# Side-chain replacements in a minibinder against a CarD family regulator

The target was a CarD family transcriptional regulator from Oceanithermus.

Target sequence: MAAMGFNVGDPVVYPAQGGGYIREIAEREVMGERNTYYVIELLRKPGTIMVPVEKAERLGLRPPLAGADRDALVRALGEARDLASGWPARQREIGRALSESDPLELARMLASLHRRHQLRPLSGTEHQQYRELVGILSEELALAENGDLQAAEAYLTERLNALADEA

Starting binder sequence: RRIEIEVHIDGNEIYFVFILYRDEEEEDEDEEEELEELMRLLGKAVIAEILKQLRKNGGSLTSDEARRIADRIIDRYLNQ

Co-folded model of the target and the binder:
Amino acid sequence: MAAMGFNVGDPVVYPAQGGGYIREIAEREVMGERNTYYVIELLRKPGTIMVPVEKAERLGLRPPLAGADRDALVRALGEARDLASGWPARQREIGRALSESDPLELARMLASLHRRHQLRPLSGTEHQQYRELVGILSEELALAENGDLQAAEAYLTERLNALADEA
Amino acid sequence: RRIEIEVHIDGNEIYFVFILYRDEEEEDEDEEEELEELMRLLGKAVIAEILKQLRKNGGSLTSDEARRIADRIIDRYLNQ
Repeated sequence: MAAMGFNVGDPVVYPAQGGGYIREIAEREVMGERNTYYVIELLRKPGTIMVPVEKAERLGLRPPLAGADRDALVRALGEARDLASGWPARQREIGRALSESDPLELARMLASLHRRHQLRPLSGTEHQQYRELVGILSEELALAENGDLQAAEAYLTERLNALADEA
Repeated sequence: RRIEIEVHIDGNEIYFVFILYRDEEEEDEDEEEELEELMRLLGKAVIAEILKQLRKNGGSLTSDEARRIADRIIDRYLNQ
């Protein structure tokens, strides 16, 4: 019941590992069983992901967000929350968002760290987490358009600043 | 270079996702060497997943579960 499979050249996102373009659809024999794989060339972090075609939907392989879903992601950049005041709880919140890889929650977490940084310095670890969130979301936006990560990052940063000022 | 294998066990099925991260200057690496390394790591990843499932089931398996997992690993991994 999936809307459809993917073709070579299609942009895709594999949850938690990143997104890119289908480079090839190839049969491989693994442990005596022949299966067809999407071979995905990653955009942000150089690398390749091979995902079984028959399991891709169950595994969460998807196109980048578009239309109303992209609009919802952009709105989520304005939905900052107060993060836990204690370091261990805050790290659990940030880690959970990163591991679950829901784009809207990732955008809200980025917004939350952005607001925190306006009020106090982020730790070195929090700066790394902030940069990772920017990377993940910039990749999502870039894959939806032309693959230009720098343009997507600039757009993301400007939207974060603009939405923080309105709040 | 970093290589990861996700092992998924779903009822009677085992399937894999392969992830290869490259350093920026290593694009010329021999694809056959990468594949061979993936195959070596596959056995380790399957064993790690079985141990994970054992811990999840309270350190034990039913006879049926144990036989299915062991047969699948032995037949599919070692007969290649």

All structures were predicted, and every outcome was computed from those models rather than measured.

## Tyr15Phe and Glu24Asp

The binder mutant combining Tyr15Phe and Glu24Asp ranked level with the starting design, which remained the running best. On the binder's second strand, Phe15 lay against target Lys55 and Leu59 as tyrosine had, suggesting that the hydroxyl was dispensable. Loop position 24 only grazed target Pro46 with either acid.

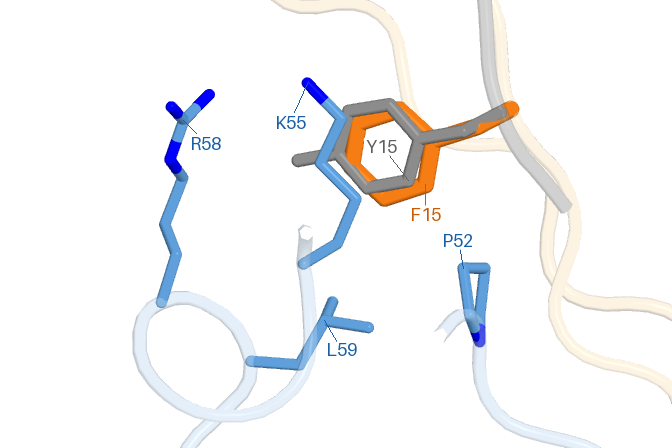
Tyr15Phe, with the old side chain in gray, the new one in orange, and target Pro52, Lys55, Arg58 and Leu59 in blue. Throughout, dashed lines are the polar contacts of just the one model drawn; the text counts only contacts that most of the models share.

## Phe18Leu

Phe18Leu ranked worse and was dropped. From the second strand, phenylalanine had reached target Val30, Tyr37 and Met50. Leucine kept the backbone hydrogen bond to Met50 but packed only against Val30, probably because it was too small to cover this hydrophobic patch.

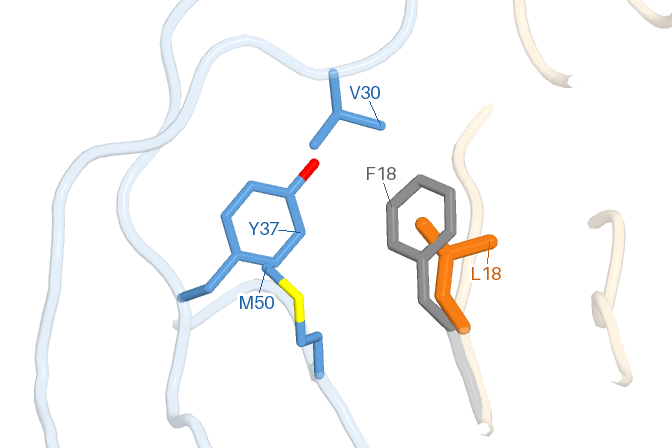
Phe18Leu beside target Val30, Tyr37 and Met50.

## Tyr21Trp

Tyr21Trp left the ranking essentially unchanged and was not kept. At the end of the second strand, tryptophan still rested against target Leu42 and Lys45 but lost tyrosine's hydrogen bond to target Gln17. That bond seemed expendable while a large ring remained.

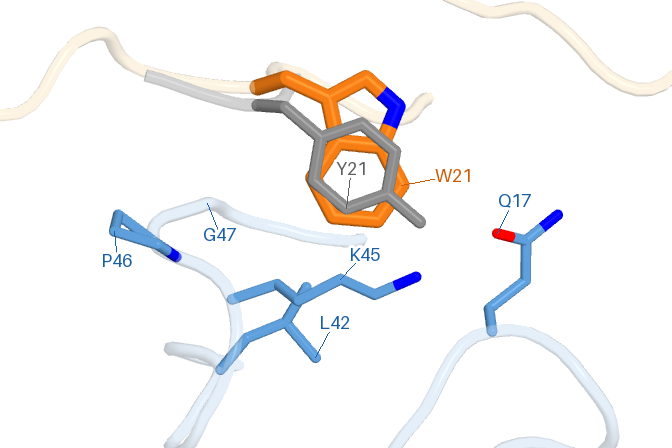
Tyr21Trp with target Gln17, Leu42, Lys45, Pro46 and Gly47.

## Asp10Glu and Arg22Met

Together, Asp10Glu and Arg22Met were expected to hurt binding. Glu10, on the first strand, preserved the salt bridge to target Arg58. Met22, in a loop, stayed on target Pro46 but gave up arginine's salt bridge to Glu41, hydrogen bond to Thr48 and packing on Gly47. Those losses were the likelier cause, although a like-charge approach to target Arg23 also disappeared.

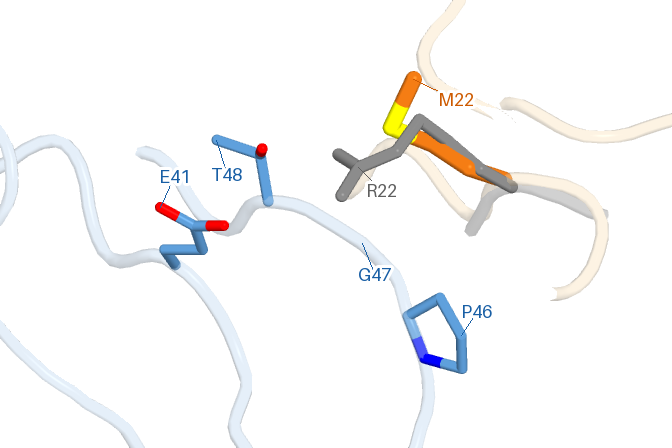
Arg22Met near target Glu41, Pro46, Gly47 and Thr48.

## Tyr15Asp and Arg22Gln

The mutant carrying Tyr15Asp and Arg22Gln ranked far worse. It could not be placed reliably on the target, so its contacts were unknown. Removing both the ring that covered target Lys55 and Leu59 and the charge that paired with target Glu41 may have been too much.

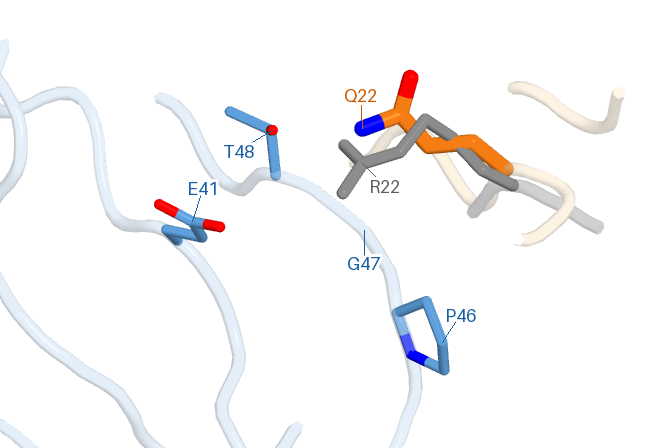
Arg22Gln with target Glu41, Pro46, Gly47 and Thr48.

## Glu6Arg and Leu20Arg

Glu6Arg with Leu20Arg was inferior by the score. On the first strand, Glu6 had packed against and hydrogen-bonded to target Tyr14, whereas Arg6 turned to target Gln17. Arg20 retained the backbone bond to target Thr48. Binder Val17 also left target Leu59, and binder Arg22 lost its bond to Thr48. Neither replacement could be blamed alone.

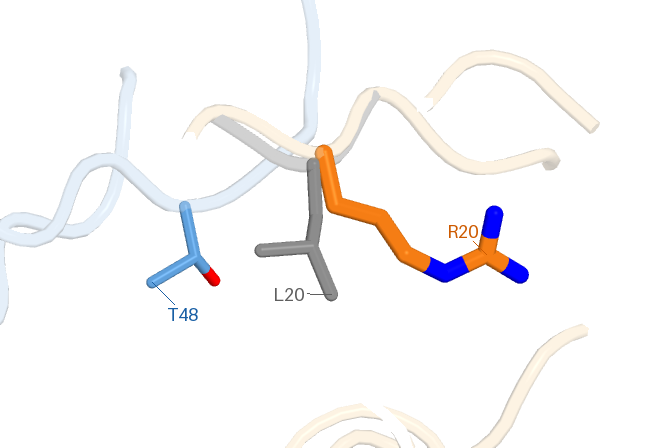
Leu20Arg next to target Thr48.

## Gly43Ser

Gly43Ser was expected to help binding, and this mutant became the running best. Glycine, in the binder's first helix, had made no stable contact. Serine nestled against target Val30 and Met31 and hydrogen-bonded to the Met31 backbone, while binder Arg40 gained contact with target Glu29. A small polar side chain apparently helped anchor the helix here.

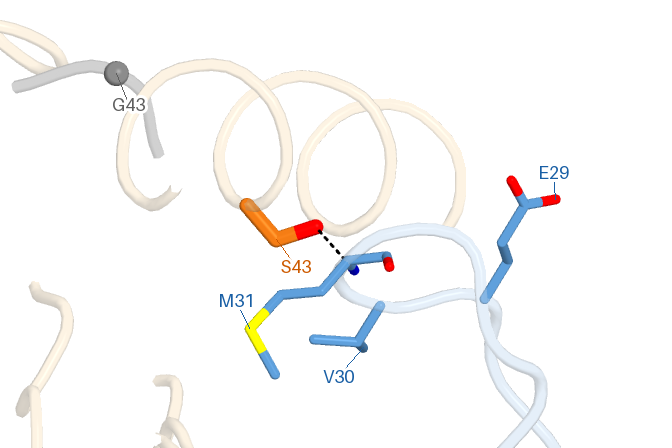
Gly43Ser with target Glu29, Val30 and Met31, the old binder overlaid on the new pose.

## Tyr21Gln and Met39Ile

Adding Tyr21Gln and Met39Ile to the Ser43 design made it rank far worse. Gln21 lost the hydrogen bond to target Gln17 and only brushed its surroundings. In the helix, Met39 had lain against target Arg28 and Met50, but the shorter, branched isoleucine scarcely reached Met50. Binder Glu36 and Arg40 lost their packing too, so a loosened helix, the missing ring or both may have been responsible.

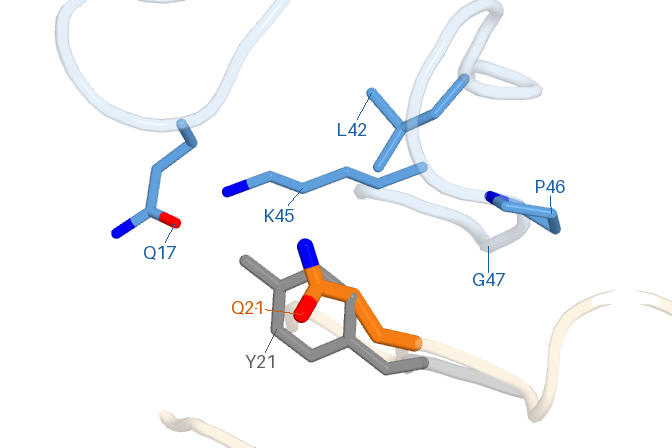
Tyr21Gln among target Gln17, Leu42, Lys45, Pro46 and Gly47.

## Glu6Gln

By the score, Glu6Gln was far inferior to the running best. The amide kept both interactions with target Tyr14 but lost the hydrogen bond that glutamate made to target Gln17 in this design. Binder Ser43 also lost its bond to target Met31. These modest changes did not fully explain so large a drop.

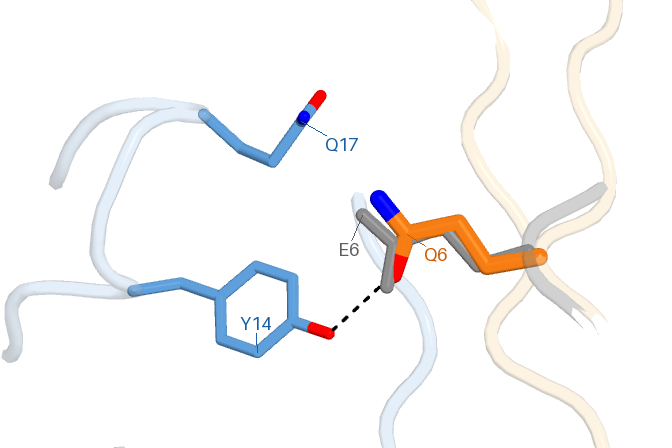
Glu6Gln beside target Tyr14 and Gln17.

## Ile14Phe

Ile14Phe, on the binder's second strand, ranked worse. The ring packed against target Met31, which isoleucine had hardly reached, and binder Tyr21 gained contact with target Leu42. However, binder Ser43 lost its hydrogen bond to the Met31 backbone, suggesting that the added bulk disturbed a more useful interaction.

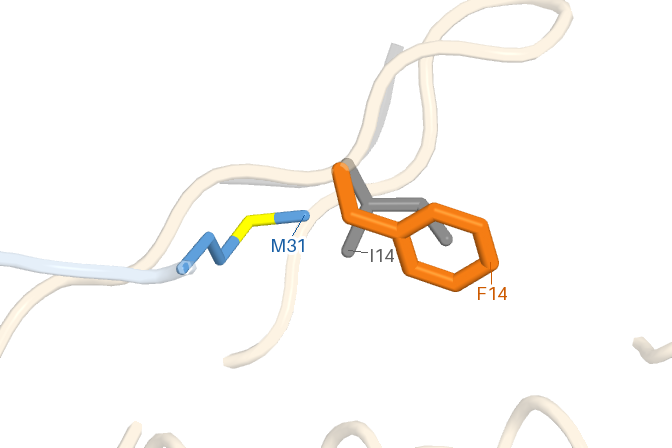
Ile14Phe next to target Met31.

## Asp10Glu and Phe16Glu

The pair Asp10Glu and Phe16Glu was expected to hurt. Glu10 kept the salt bridge to target Arg58 and added packing there. Phe16, on the second strand, had covered target Val30 and Met31, whereas glutamate made only glancing contacts, and binder Phe18 slipped off Val30. A charge probably suited this nonpolar surface poorly.

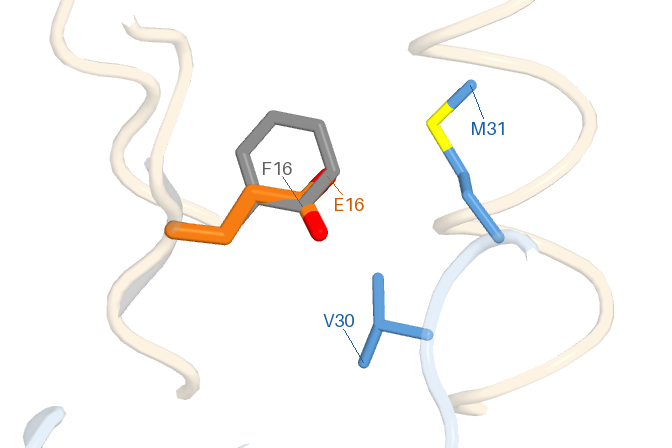
Phe16Glu with target Val30 and Met31.

## Asp30Pro and Ile47Gly

Asp30Pro with Ile47Gly was superior by the score, and both joined Ser43 in the running best. Binder loop position 30 made no lasting contact before or after. In the helix, Gly47 largely withdrew from target Met31, and binder Ile14 packed there instead. Relief of crowding or a stiffer loop might have helped, but the contacts gave no clear explanation: binder Arg22 lost its bond to target Thr48, and binder Glu29 approached the like charge of target Glu41.

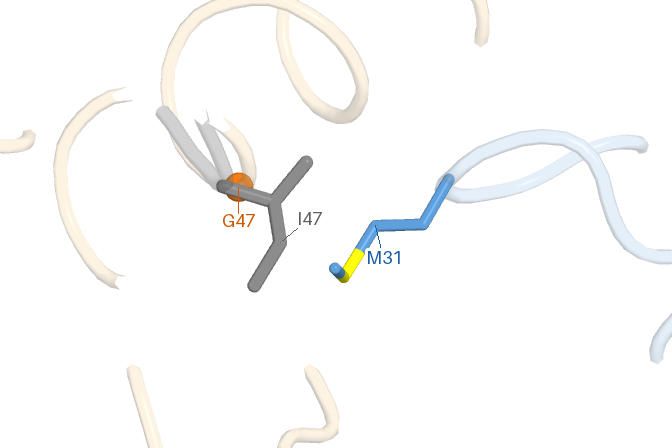
Ile47Gly beside target Met31.

## Glu6Gln and Arg22Tyr

Glu6Gln plus Arg22Tyr roughly tied with the new running best and was not adopted. Gln6 again kept target Tyr14 and lost target Gln17, so that lost bond was not always costly. Arg22 had no salt bridge in this design, and tyrosine preserved its backbone bond and packing with target Pro46 while adding contact with Gly47.

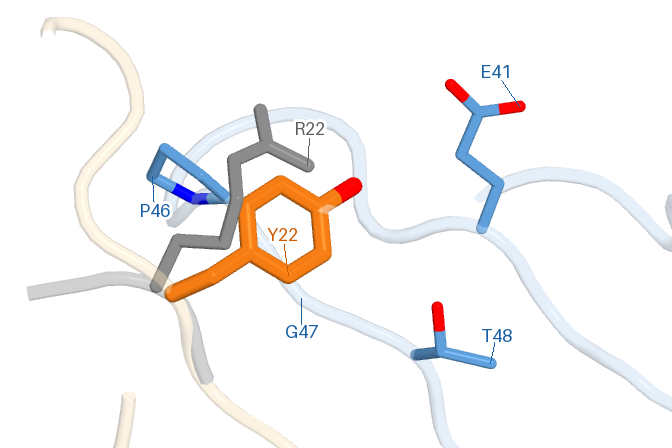
Arg22Tyr near target Glu41, Pro46, Gly47 and Thr48.

## Asp10Glu and Phe16Leu

Combining Asp10Glu with Phe16Leu made no appreciable difference, and the running best stood. Glu10 still paired with target Arg58. Leu16 maintained the packing on target Val30 and Met31 that glutamate had lost, and its backbone hydrogen-bonded to target Tyr37. Position 16 appeared to need hydrophobicity more than a ring.

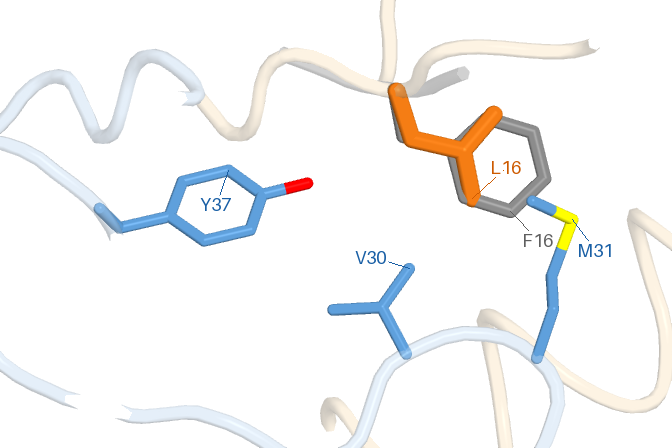
Phe16Leu with target Val30, Met31 and Tyr37.

## His8Phe

His8Phe was neutral by the score and was not carried forward. Both rings leaned on target Leu59 from the first strand, suggesting that histidine's polar atoms contributed little.

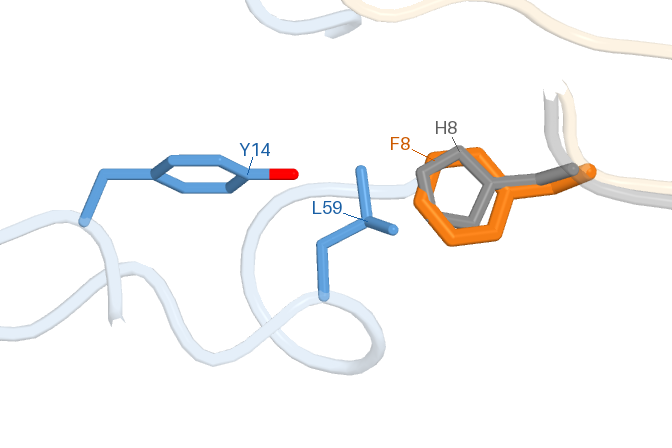
His8Phe beside target Tyr14 and Leu59.

## Glu6Gln and Leu20Ile

With Glu6Gln and Leu20Ile, the design ranked about the same, and neither was kept. Gln6 retained only its hydrogen bond to target Tyr14. Ile20 held the backbone bond to target Thr48 and added packing against target Met50. That gain may have offset a loss, or Gln6 may simply have been tolerated in this background.

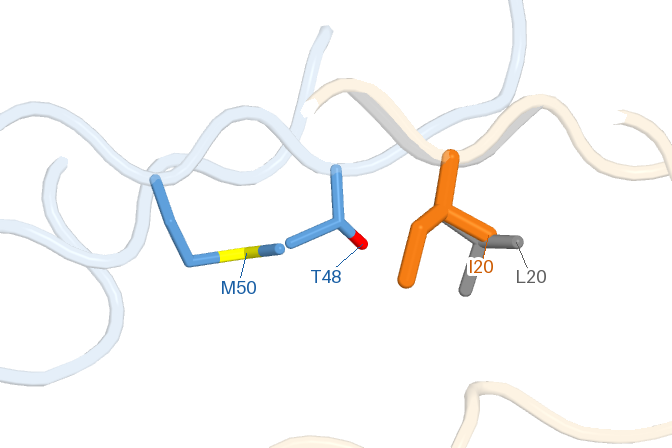
Leu20Ile with target Thr48 and Met50.

## Val17Tyr and Arg40Tyr

Val17Tyr and Arg40Tyr together were expected to hurt binding severely, and no dependable pose emerged. Val17 had fitted against target Tyr14 and Leu59 from the second strand, and Arg40 against target Glu29 from the helix. Tyrosine may have been too bulky for the valine's site, but the replacements were not tested separately.

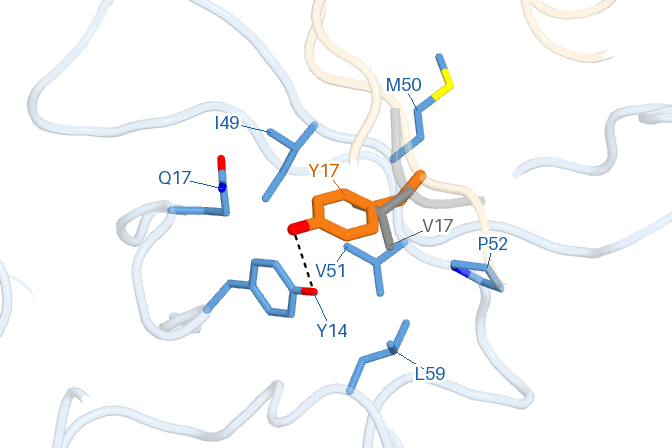
Val17Tyr among target Tyr14, Gln17, Ile49, Met50, Val51, Pro52 and Leu59.

## Phe16Leu

Alone, Phe16Leu ranked on a par with the running best and did not displace it. Leucine again covered target Val30 and Met31 and made a backbone hydrogen bond to target Tyr37, although binder Tyr15 lost contact with target Leu59. The similar result with and without Asp10Glu implied that the longer acid was also neutral.

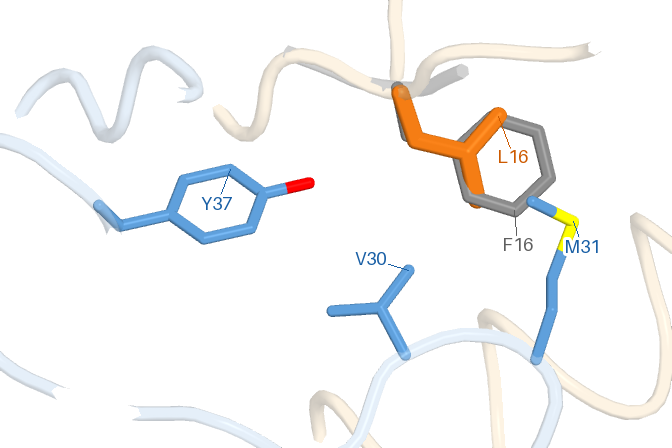
Phe16Leu beside target Val30, Met31 and Tyr37.

## The design with Asp30Pro, Gly43Ser and Ile47Gly

The overall best design carried Asp30Pro, Gly43Ser and Ile47Gly. It ranked far better than the start, with a confidently predicted interface.

Final binder sequence: RRIEIEVHIDGNEIYFVFILYRDEEEEDEPEEEELEELMRLLSKAVGAEILKQLRKNGGSLTSDEARRIADRIIDRYLNQ

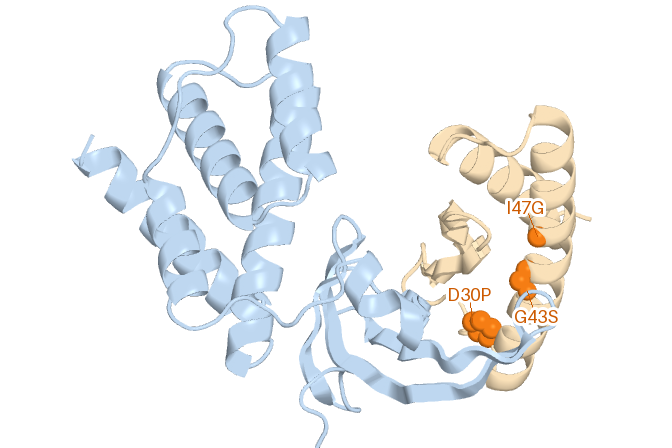
The whole final complex, with the target in pale blue, the binder in pale orange and side chains that differ from the start as orange spheres.

## What the predictions favored

The predictions favored a binder strand whose backbone paired with target Met50 and Thr48 through positions 18 and 20. Its preferred side chains were largely hydrophobic: a ring at 15, phenylalanine or leucine at 16, and phenylalanine at 18, with Val17 and Ile19 adding packing and tyrosine or tryptophan accepted at 21. Around this core, binder acids at 10 and 13 met target Arg58 and Lys55, and glutamate was the safest choice at 6, facing target Tyr14 and Gln17.

On the binder's helix, they favored serine at 43 bonding to the backbone of target Met31, and glycine at 47 in combination with loop Pro30, while Met39 covered target Arg28 and Met50.

Binder changes to avoid were leucine at 18 and, at least alongside Ile47, phenylalanine at 14 or glutamine at 6. Paired replacements also cautioned, less directly, against acids at 15 or 16, a bulky ring at 17, arginines at 6 and 20, methionine or glutamine at 22, and glutamine at 21 with isoleucine at 39.